# Exploring an antibody interface on a Sharpea DUF1934 protein

The surface this antibody covers is mostly β-strand, with hydrophobic side chains set among charged ones and a loop at one edge. It belongs to a DUF1934 domain-containing protein from Sharpea.

Target sequence: MNKKYIYKSVINHGSFKESVSYEEKGKYHYDQGNHVVKFVSNGEKFEISYNDHHVSLKHGQSNLFLSTFEEIENDYVTQYGVMHLTTRVLKLESAENKLSLIYELVVQGEVVSTVYIMLRGQELSDEA

Starting antibody Fv: VH: EVQLQQSGAELVRPGALVKLSCKASGFNFTNLQIHWVKQRPEQGLELIGWIEIYNGKTIYDPKFQDKASITADTSSNTAYLQLSSLTSEDTAVYYCARLSLISESYWGQGTTLTVSS VL: DIKMTQSPSSMSASLGESVTITCKASRDIYLYLSWYQQKPWKSPKTLIYYTNYLNDGVPSRFSGSGSGQDYSLTISSLESDDTATYYCLQSGSTLDTFGSGTKLELK

Folding the sequences together gives this model.
């Protein structure tokens, strides 16, 4: 199922922030209890898989796993190597084609970043 | 079909303890969060705290940490607000709500608590 | 904890006018802001979520805007049914915080 997706992400590192906002055509499907949204932005593939308790954020070769039940240790691939990050979910709301997420990145017991994600699907322009 | 049903009005004396209830129905309760909100007469809305009804995990506004206790019974999908050492400052309408950033929020009908000497 | 400063606390306006209510957060809340309408003796109702998304059934004369710490609700072409108290709510941290409210009355 094809929709236009608005994806907003802010990573707050304390002393500075990084933000992105993408608006792309994407595909939706539901697979084994997960909402799955796929889109491409600037040549990079994004795949966001989520339900009420778990989120998988994939782009390029990088993948982050998040859970409301526990902190998750992740081996996160960057252009500078593999980072060992722990994710801690603060808030998660999910629905078909919608995700609101706030999580922390934790390194050696210290919160190094807070990440804010909003994903929304909307109908492509058509005659209703 | 989604509903938050609150317990009836309470009239109590200072120093007493009261337990208010909020029954959720029509929700997908695997990740249901219930917020408790206080509104004193002719005053604004104040968040007391919230609970993940499914697992009992709570967050409180520090202002209410020594006044309020939020619990849940997952078998009945019911959240509870217990208020202790009641004073006239606790006279208010208490709402339960499921507040949302991605869709409509749902509110209970409110429970009036009157603390009268 | 995030402090919300809502203004004005009350206002009067005429039918057909436009009004703007503001909320300022003590830190960036990353568009995690909602607006609620409450009429006397009623539970609040959602007007807007995530800064500018209009809830189903809410008239298009309501609009939201803002970013960072500064957010506003605009009601254009006021109608008598708009007499109510309006609250913002930030959800940019684990503890949500309401603004103090704005009582709107028609002259």

HC and LC mark the antibody's heavy and light chains, and numbering is sequential along each chain. Every structure and outcome here comes from computer prediction, with nothing measured in the lab. Each variant is compared with the reference, the best design so far, and its replacements are kept only if it improves on that design.

## LC S91T

LC S91T is expected to leave affinity about the same. This CDR-L3 position hydrogen bonds to target K91 through its backbone, which threonine does just as serine did.

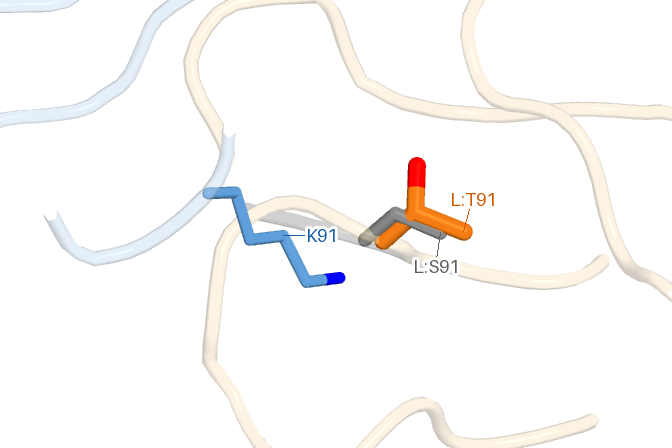
LC S91T beside target K91, with the old side chain gray, the new one orange and target residues blue. The close-ups each come from a single predicted structure, whose polar contacts are dashed; the discussion ignores those that don't recur across predictions.

## HC S100D/LC Y32F

The calculation strongly disfavors HC S100D/LC Y32F and cannot place the variant reliably. In the reference, HC S100 hydrogen bonds to target E93, while LC Y32 bonds to the backbone of target L101 and I117. Aspartate may repel E93 and phenylalanine lacks the hydroxyl, so either could be responsible.

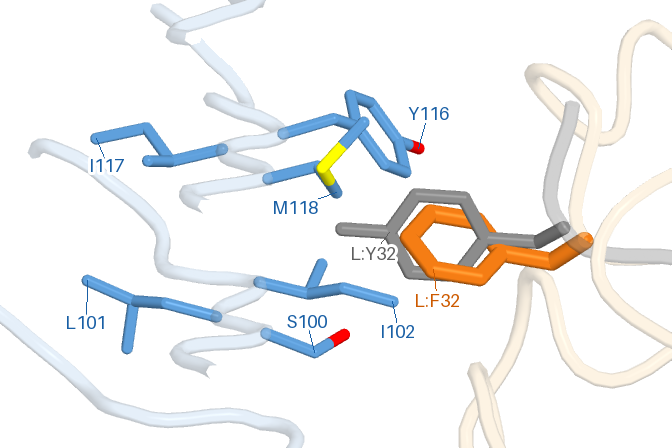
LC Y32F with target S100, L101, I102, Y116, I117 and M118.

## HC N31S/LC Y53W/LC G92Y

HC N31S/LC Y53W/LC G92Y is expected to reduce affinity sharply. The serine keeps contact with target D52 but loses H53, the tryptophan reaches target M118, and the tyrosine hydrogen bonds to target N12 and Y116.

Meanwhile, the salt bridges from HC R98 to target E93 and from LC D28 to target K17 disappear, as does LC Y30's bond to target N12. The new bulk may gain its contacts by displacing established ones.

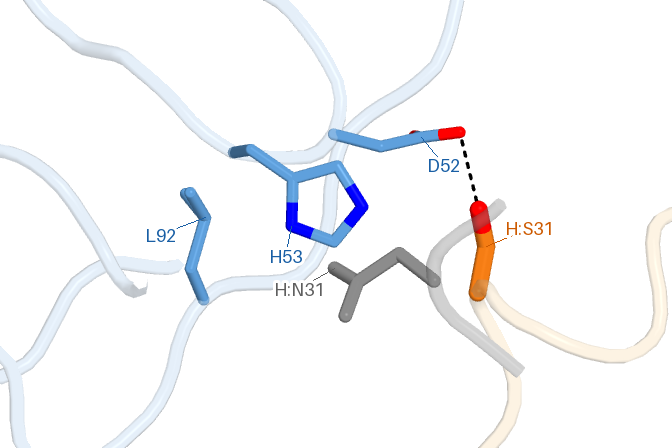
HC N31S with target D52, H53 and L92.

## HC Y54W/L101Y

HC Y54W/L101Y makes little predicted difference. In CDR-H2, tryptophan adds target T68 to the existing contacts with H53 and F69. In CDR-H3, tyrosine keeps the backbone bond to target E93 and leans against target K91. The larger rings fit, with no apparent net benefit.

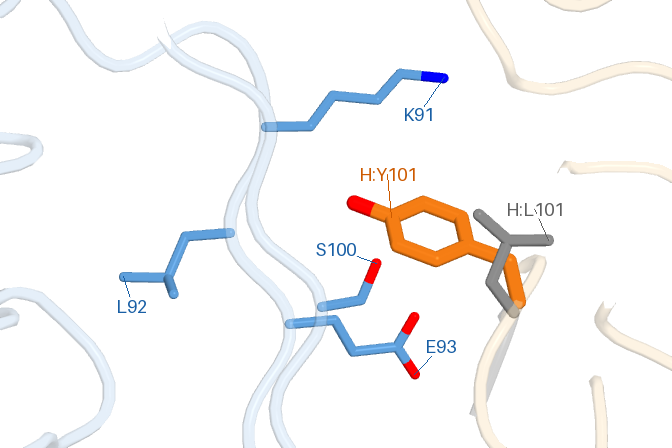
HC L101Y with target K91, L92, E93 and S100.

## HC T30N

HC T30N is roughly neutral in the calculation. This CDR-H1 position loses its hydrogen bond to target D52 but keeps its backbone bond to target H53, suggesting that the threonine hydroxyl is dispensable.

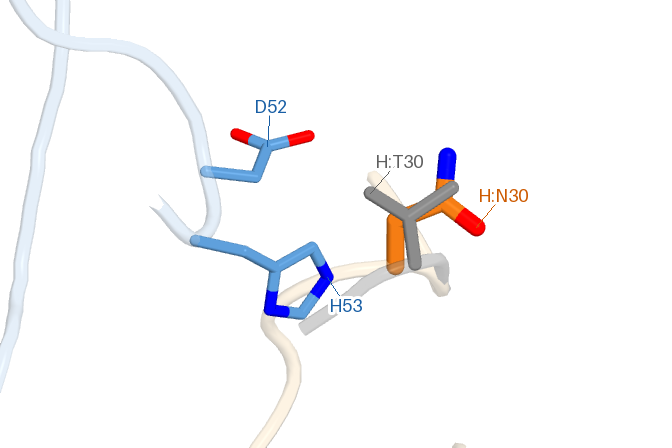
HC T30N beside target D52 and H53.

## LC Y50R/S91G

LC Y50R/S91G is expected to hurt badly, and its binding geometry is uncertain. LC Y50 in CDR-L2 normally rests against target K8 and M118. Arginine would bring positive charge near that lysine, while glycine could loosen CDR-L3 where it holds target K91. The two effects cannot be separated.

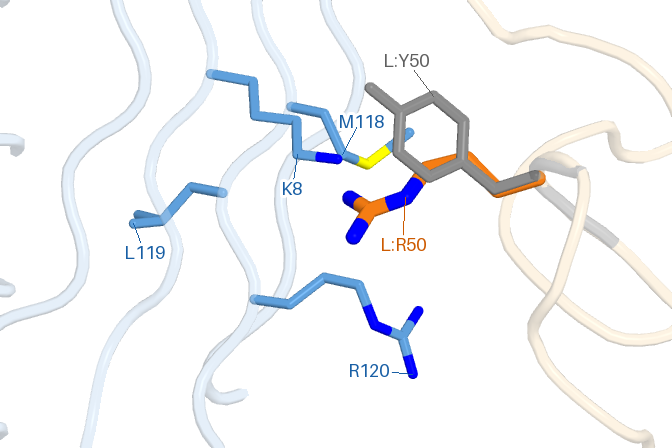
LC Y50R, laid onto the reference pose, with target K8, M118, L119 and R120.

## HC L99V/LC Y49E

HC L99V/LC Y49E is expected to enhance affinity and becomes the reference. At LC framework position 49, a salt bridge to target R120 replaces tyrosine's hydrogen bond and packing. HC position 99 only grazes target E93 with either side chain.

New hydrogen bonds also link HC N31 to the backbone of target L92, and the HC L101 backbone to target R120. Charge pairing is a plausible explanation, but neither replacement is tested alone.

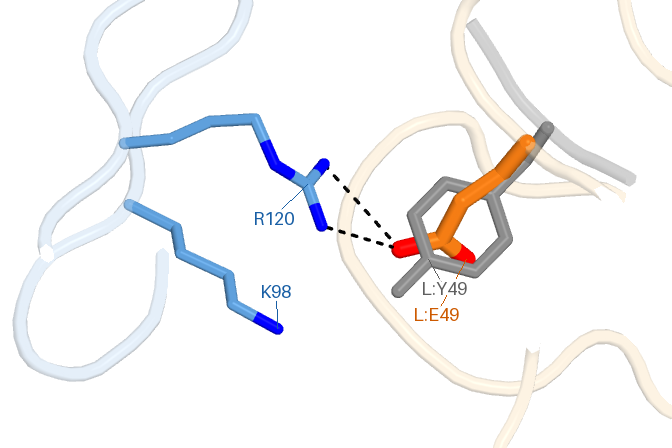
LC Y49E beside target K98 and R120.

## HC I102V/LC Y53F/LC S91A

The calculation disfavors HC I102V/LC Y53F/LC S91A. The valine trades contact with target M118 for target L99, the phenylalanine adds target I6 and M118, and the alanine keeps the backbone bond to target K91. Elsewhere, HC R98 loses its salt bridge to target E93 and LC Y50 leaves target K8, losses that may outweigh the new packing.

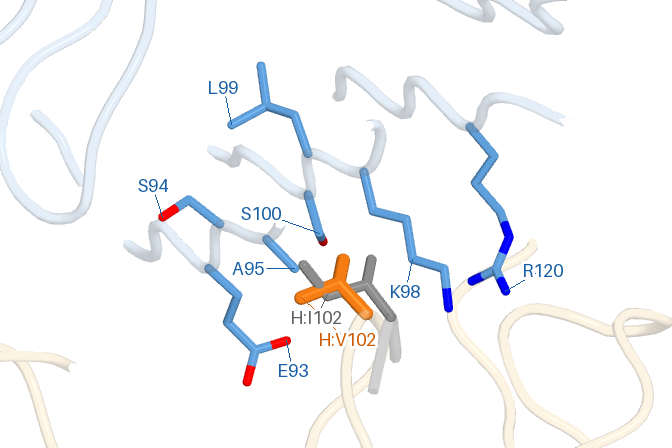
HC I102V with target E93, S94, A95, K98, L99, S100 and R120.

## LC L31G

Predicted affinity hardly moves with LC L31G. The CDR-L1 leucine lies against target K8, whereas glycine makes no lasting contact, so that packing appears to contribute little.

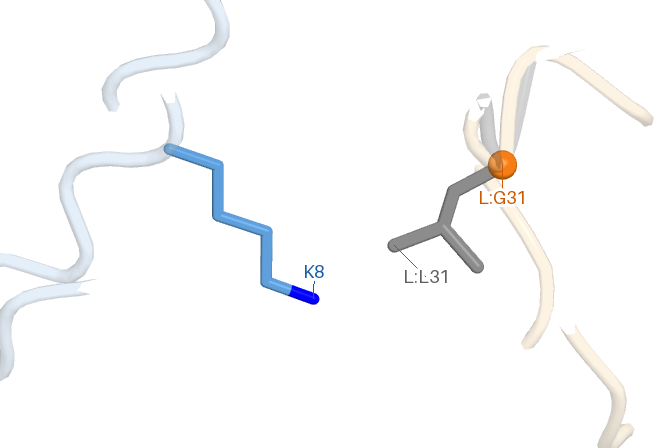
LC L31G beside target K8.

## LC S91Y/T94Y

LC S91Y/T94Y is heavily disfavored by the calculation, which finds no dependable arrangement for the complex. The original small residues bring CDR-L3 against target K91 and L90. One or both rings may be too large for that close approach.

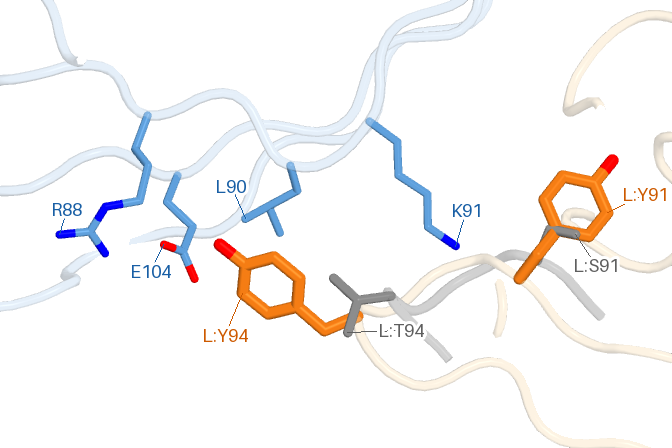
LC S91Y/T94Y with target R88, L90, K91 and E104.

## LC D96M

LC D96M is expected to reduce affinity substantially. The CDR-L3 aspartate forms a salt bridge with target K91, which neutral methionine merely brushes. Hydrogen bonds from CDR-H1 to target D52 and H53 also rearrange, but the lost charge pair is the likeliest cause.

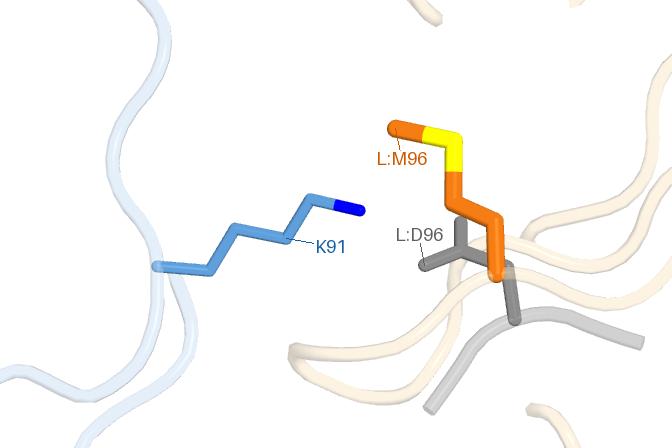
LC D96M beside target K91.

## LC Y53K/G92D

A large drop in affinity is predicted for LC Y53K/G92D, with no trustworthy docking geometry. Lysine replaces a ring lying against target R120 and may repel that arginine. Aspartate adds charge where glycine sits near target I102 and Y116, a largely nonpolar spot. Either could be the problem.

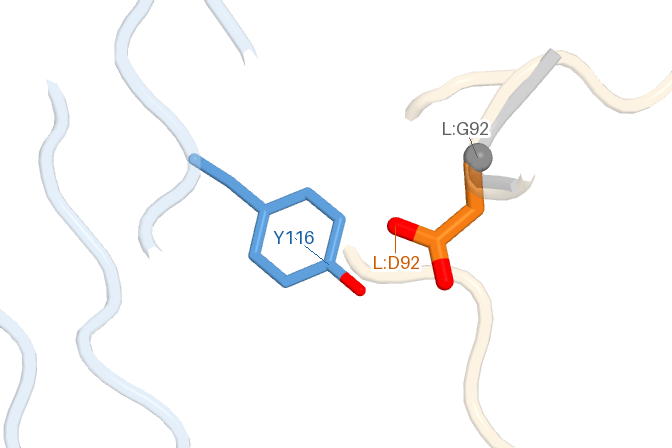
LC G92D, laid onto the reference pose, beside target Y116.

## HC I102V

On its own, HC I102V is expected to hurt. Isoleucine nestles among target E93, S94, K98, S100 and M118. Valine keeps the backbone bond to K98 but loses S94, suggesting that the shorter side chain underfills this site. That could also account for the earlier result with HC I102V/LC Y53F/LC S91A.

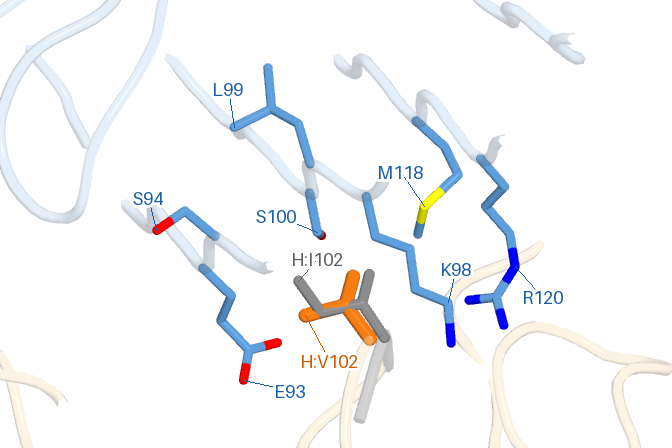
HC I102V with target E93, S94, K98, L99, S100, M118 and R120.

## LC Y32Q

The calculation goes strongly against LC Y32Q and leaves its placement unresolved. This CDR-L1 tyrosine lies against target I102 and Y116 while hydrogen bonding to the target backbone. Glutamine can also hydrogen bond, but probably cannot match the ring's rigid reach and packing surface.

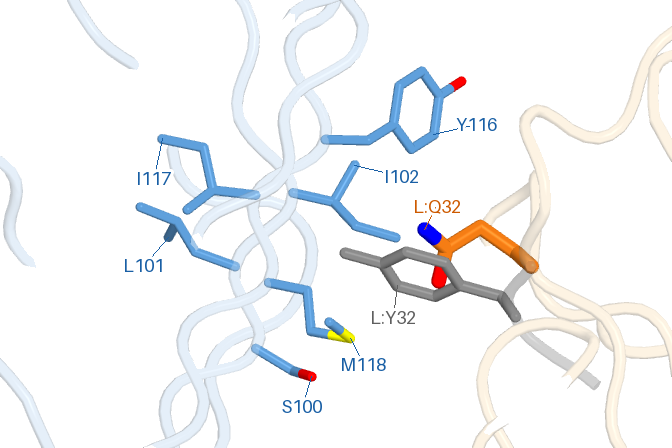
LC Y32Q with target S100, L101, I102, Y116, I117 and M118.

## HC F29E

HC F29E is expected to help and is carried forward in the new reference. Both side chains have only marginal contact with target D52, and HC Y54 loses its contacts with target H53, T68 and F69. The contacts do not explain the gain.

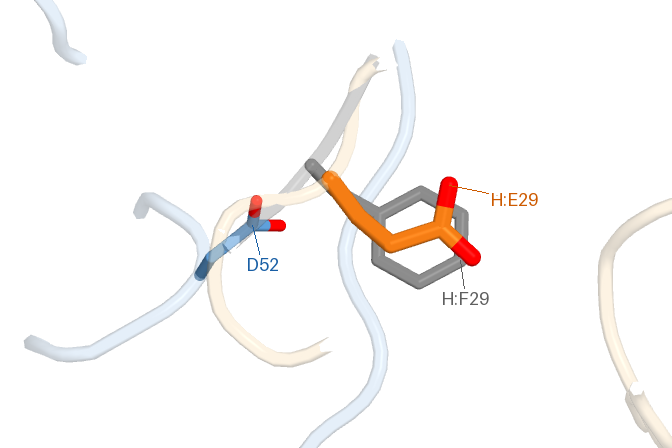
HC F29E beside target D52.

## LC R27V/E49Y/D96E

LC R27V/E49Y/D96E leaves expected affinity essentially unchanged. Valine gives up a faint contact with target Y116, and the restored tyrosine exchanges the salt bridge to target R120 for a hydrogen bond and packing. Glutamate at LC position 96 preserves the bridge to target K91, consistent with charge mattering more than length there.

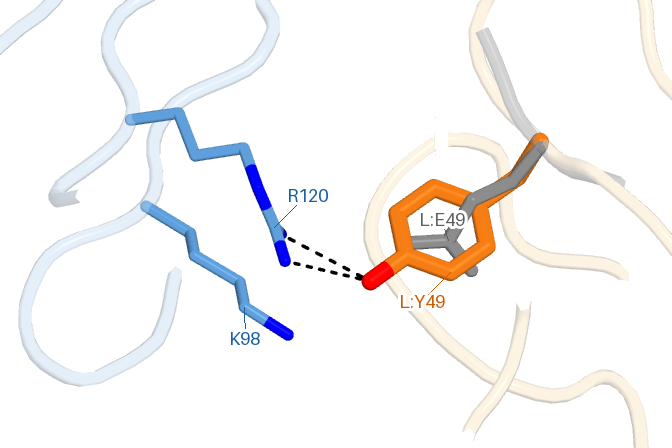
LC E49Y beside target K98 and R120.

## HC V99L/HC L101I/LC E49Y

The calculation favors HC V99L/HC L101I/LC E49Y, which becomes the reference. HC L99 and LC Y49 restore starting residues, with the leucine still skimming target E93 and the tyrosine again bonding to and lying against target R120.

HC I101 keeps the backbone bond to target E93 and gains packing against target M118. The backbone bond to target R120 passes from HC position 101 to HC I102, while LC T94 leaves target L90. A snugger CDR-H3 may explain the gain, though no variant isolates HC L101I.

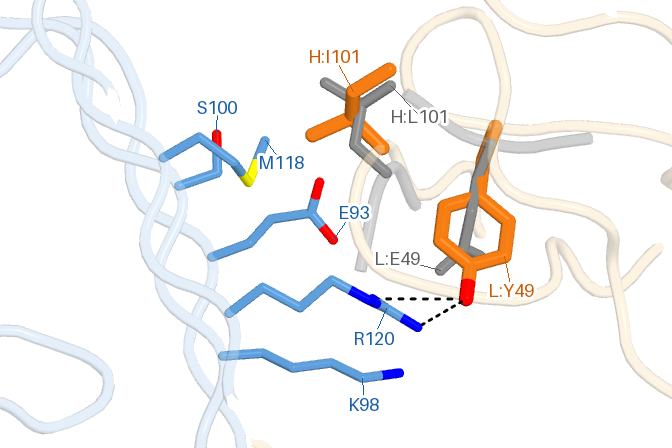
HC L101I/LC E49Y with target E93, K98, S100, M118 and R120.

## What this target wants from a binder

That last variant is the best overall, with a confidently modelled interface and a large predicted improvement over the start. After the reversions, it differs only by HC F29E/L101I.

Final antibody Fv: VH: EVQLQQSGAELVRPGALVKLSCKASGFNETNLQIHWVKQRPEQGLELIGWIEIYNGKTIYDPKFQDKASITADTSSNTAYLQLSSLTSEDTAVYYCARLSIISESYWGQGTTLTVSS VL: DIKMTQSPSSMSASLGESVTITCKASRDIYLYLSWYQQKPWKSPKTLIYYTNYLNDGVPSRFSGSGSGQDYSLTISSLESDDTATYYCLQSGSTLDTFGSGTKLELK

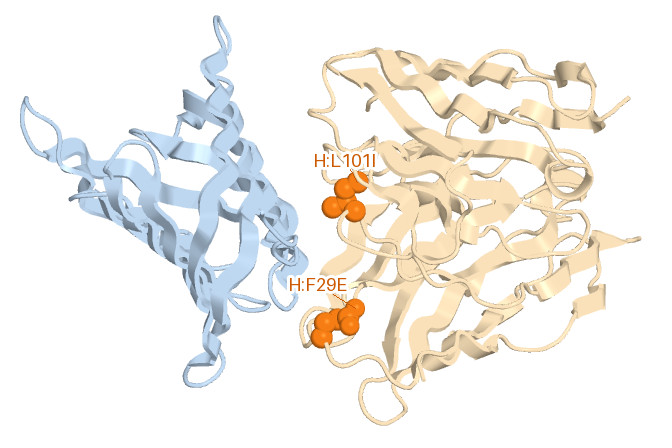
The final complex, with the target pale blue, the binder pale orange and side chains that differ from the start as orange spheres.

The predictions most clearly favor tyrosine at LC 32 against target I102 and Y116, an acid at LC 96 facing target K91, and isoleucine over valine at HC 102. The best design also has a serine at HC 100 for target E93, an isoleucine at HC 101 against target M118, and the unexplained glutamate at HC 29. Target R120 accepts tyrosine or glutamate at LC 49, while HC 30 and LC 31 tolerate the replacements tried.

The calculation argues against removing the ring at LC 32 or the charge at LC 96. Combined replacements suggest, less firmly, avoiding bulky residues in CDR-L3, positive charge near target K8 and R120, and an acid beside target E93.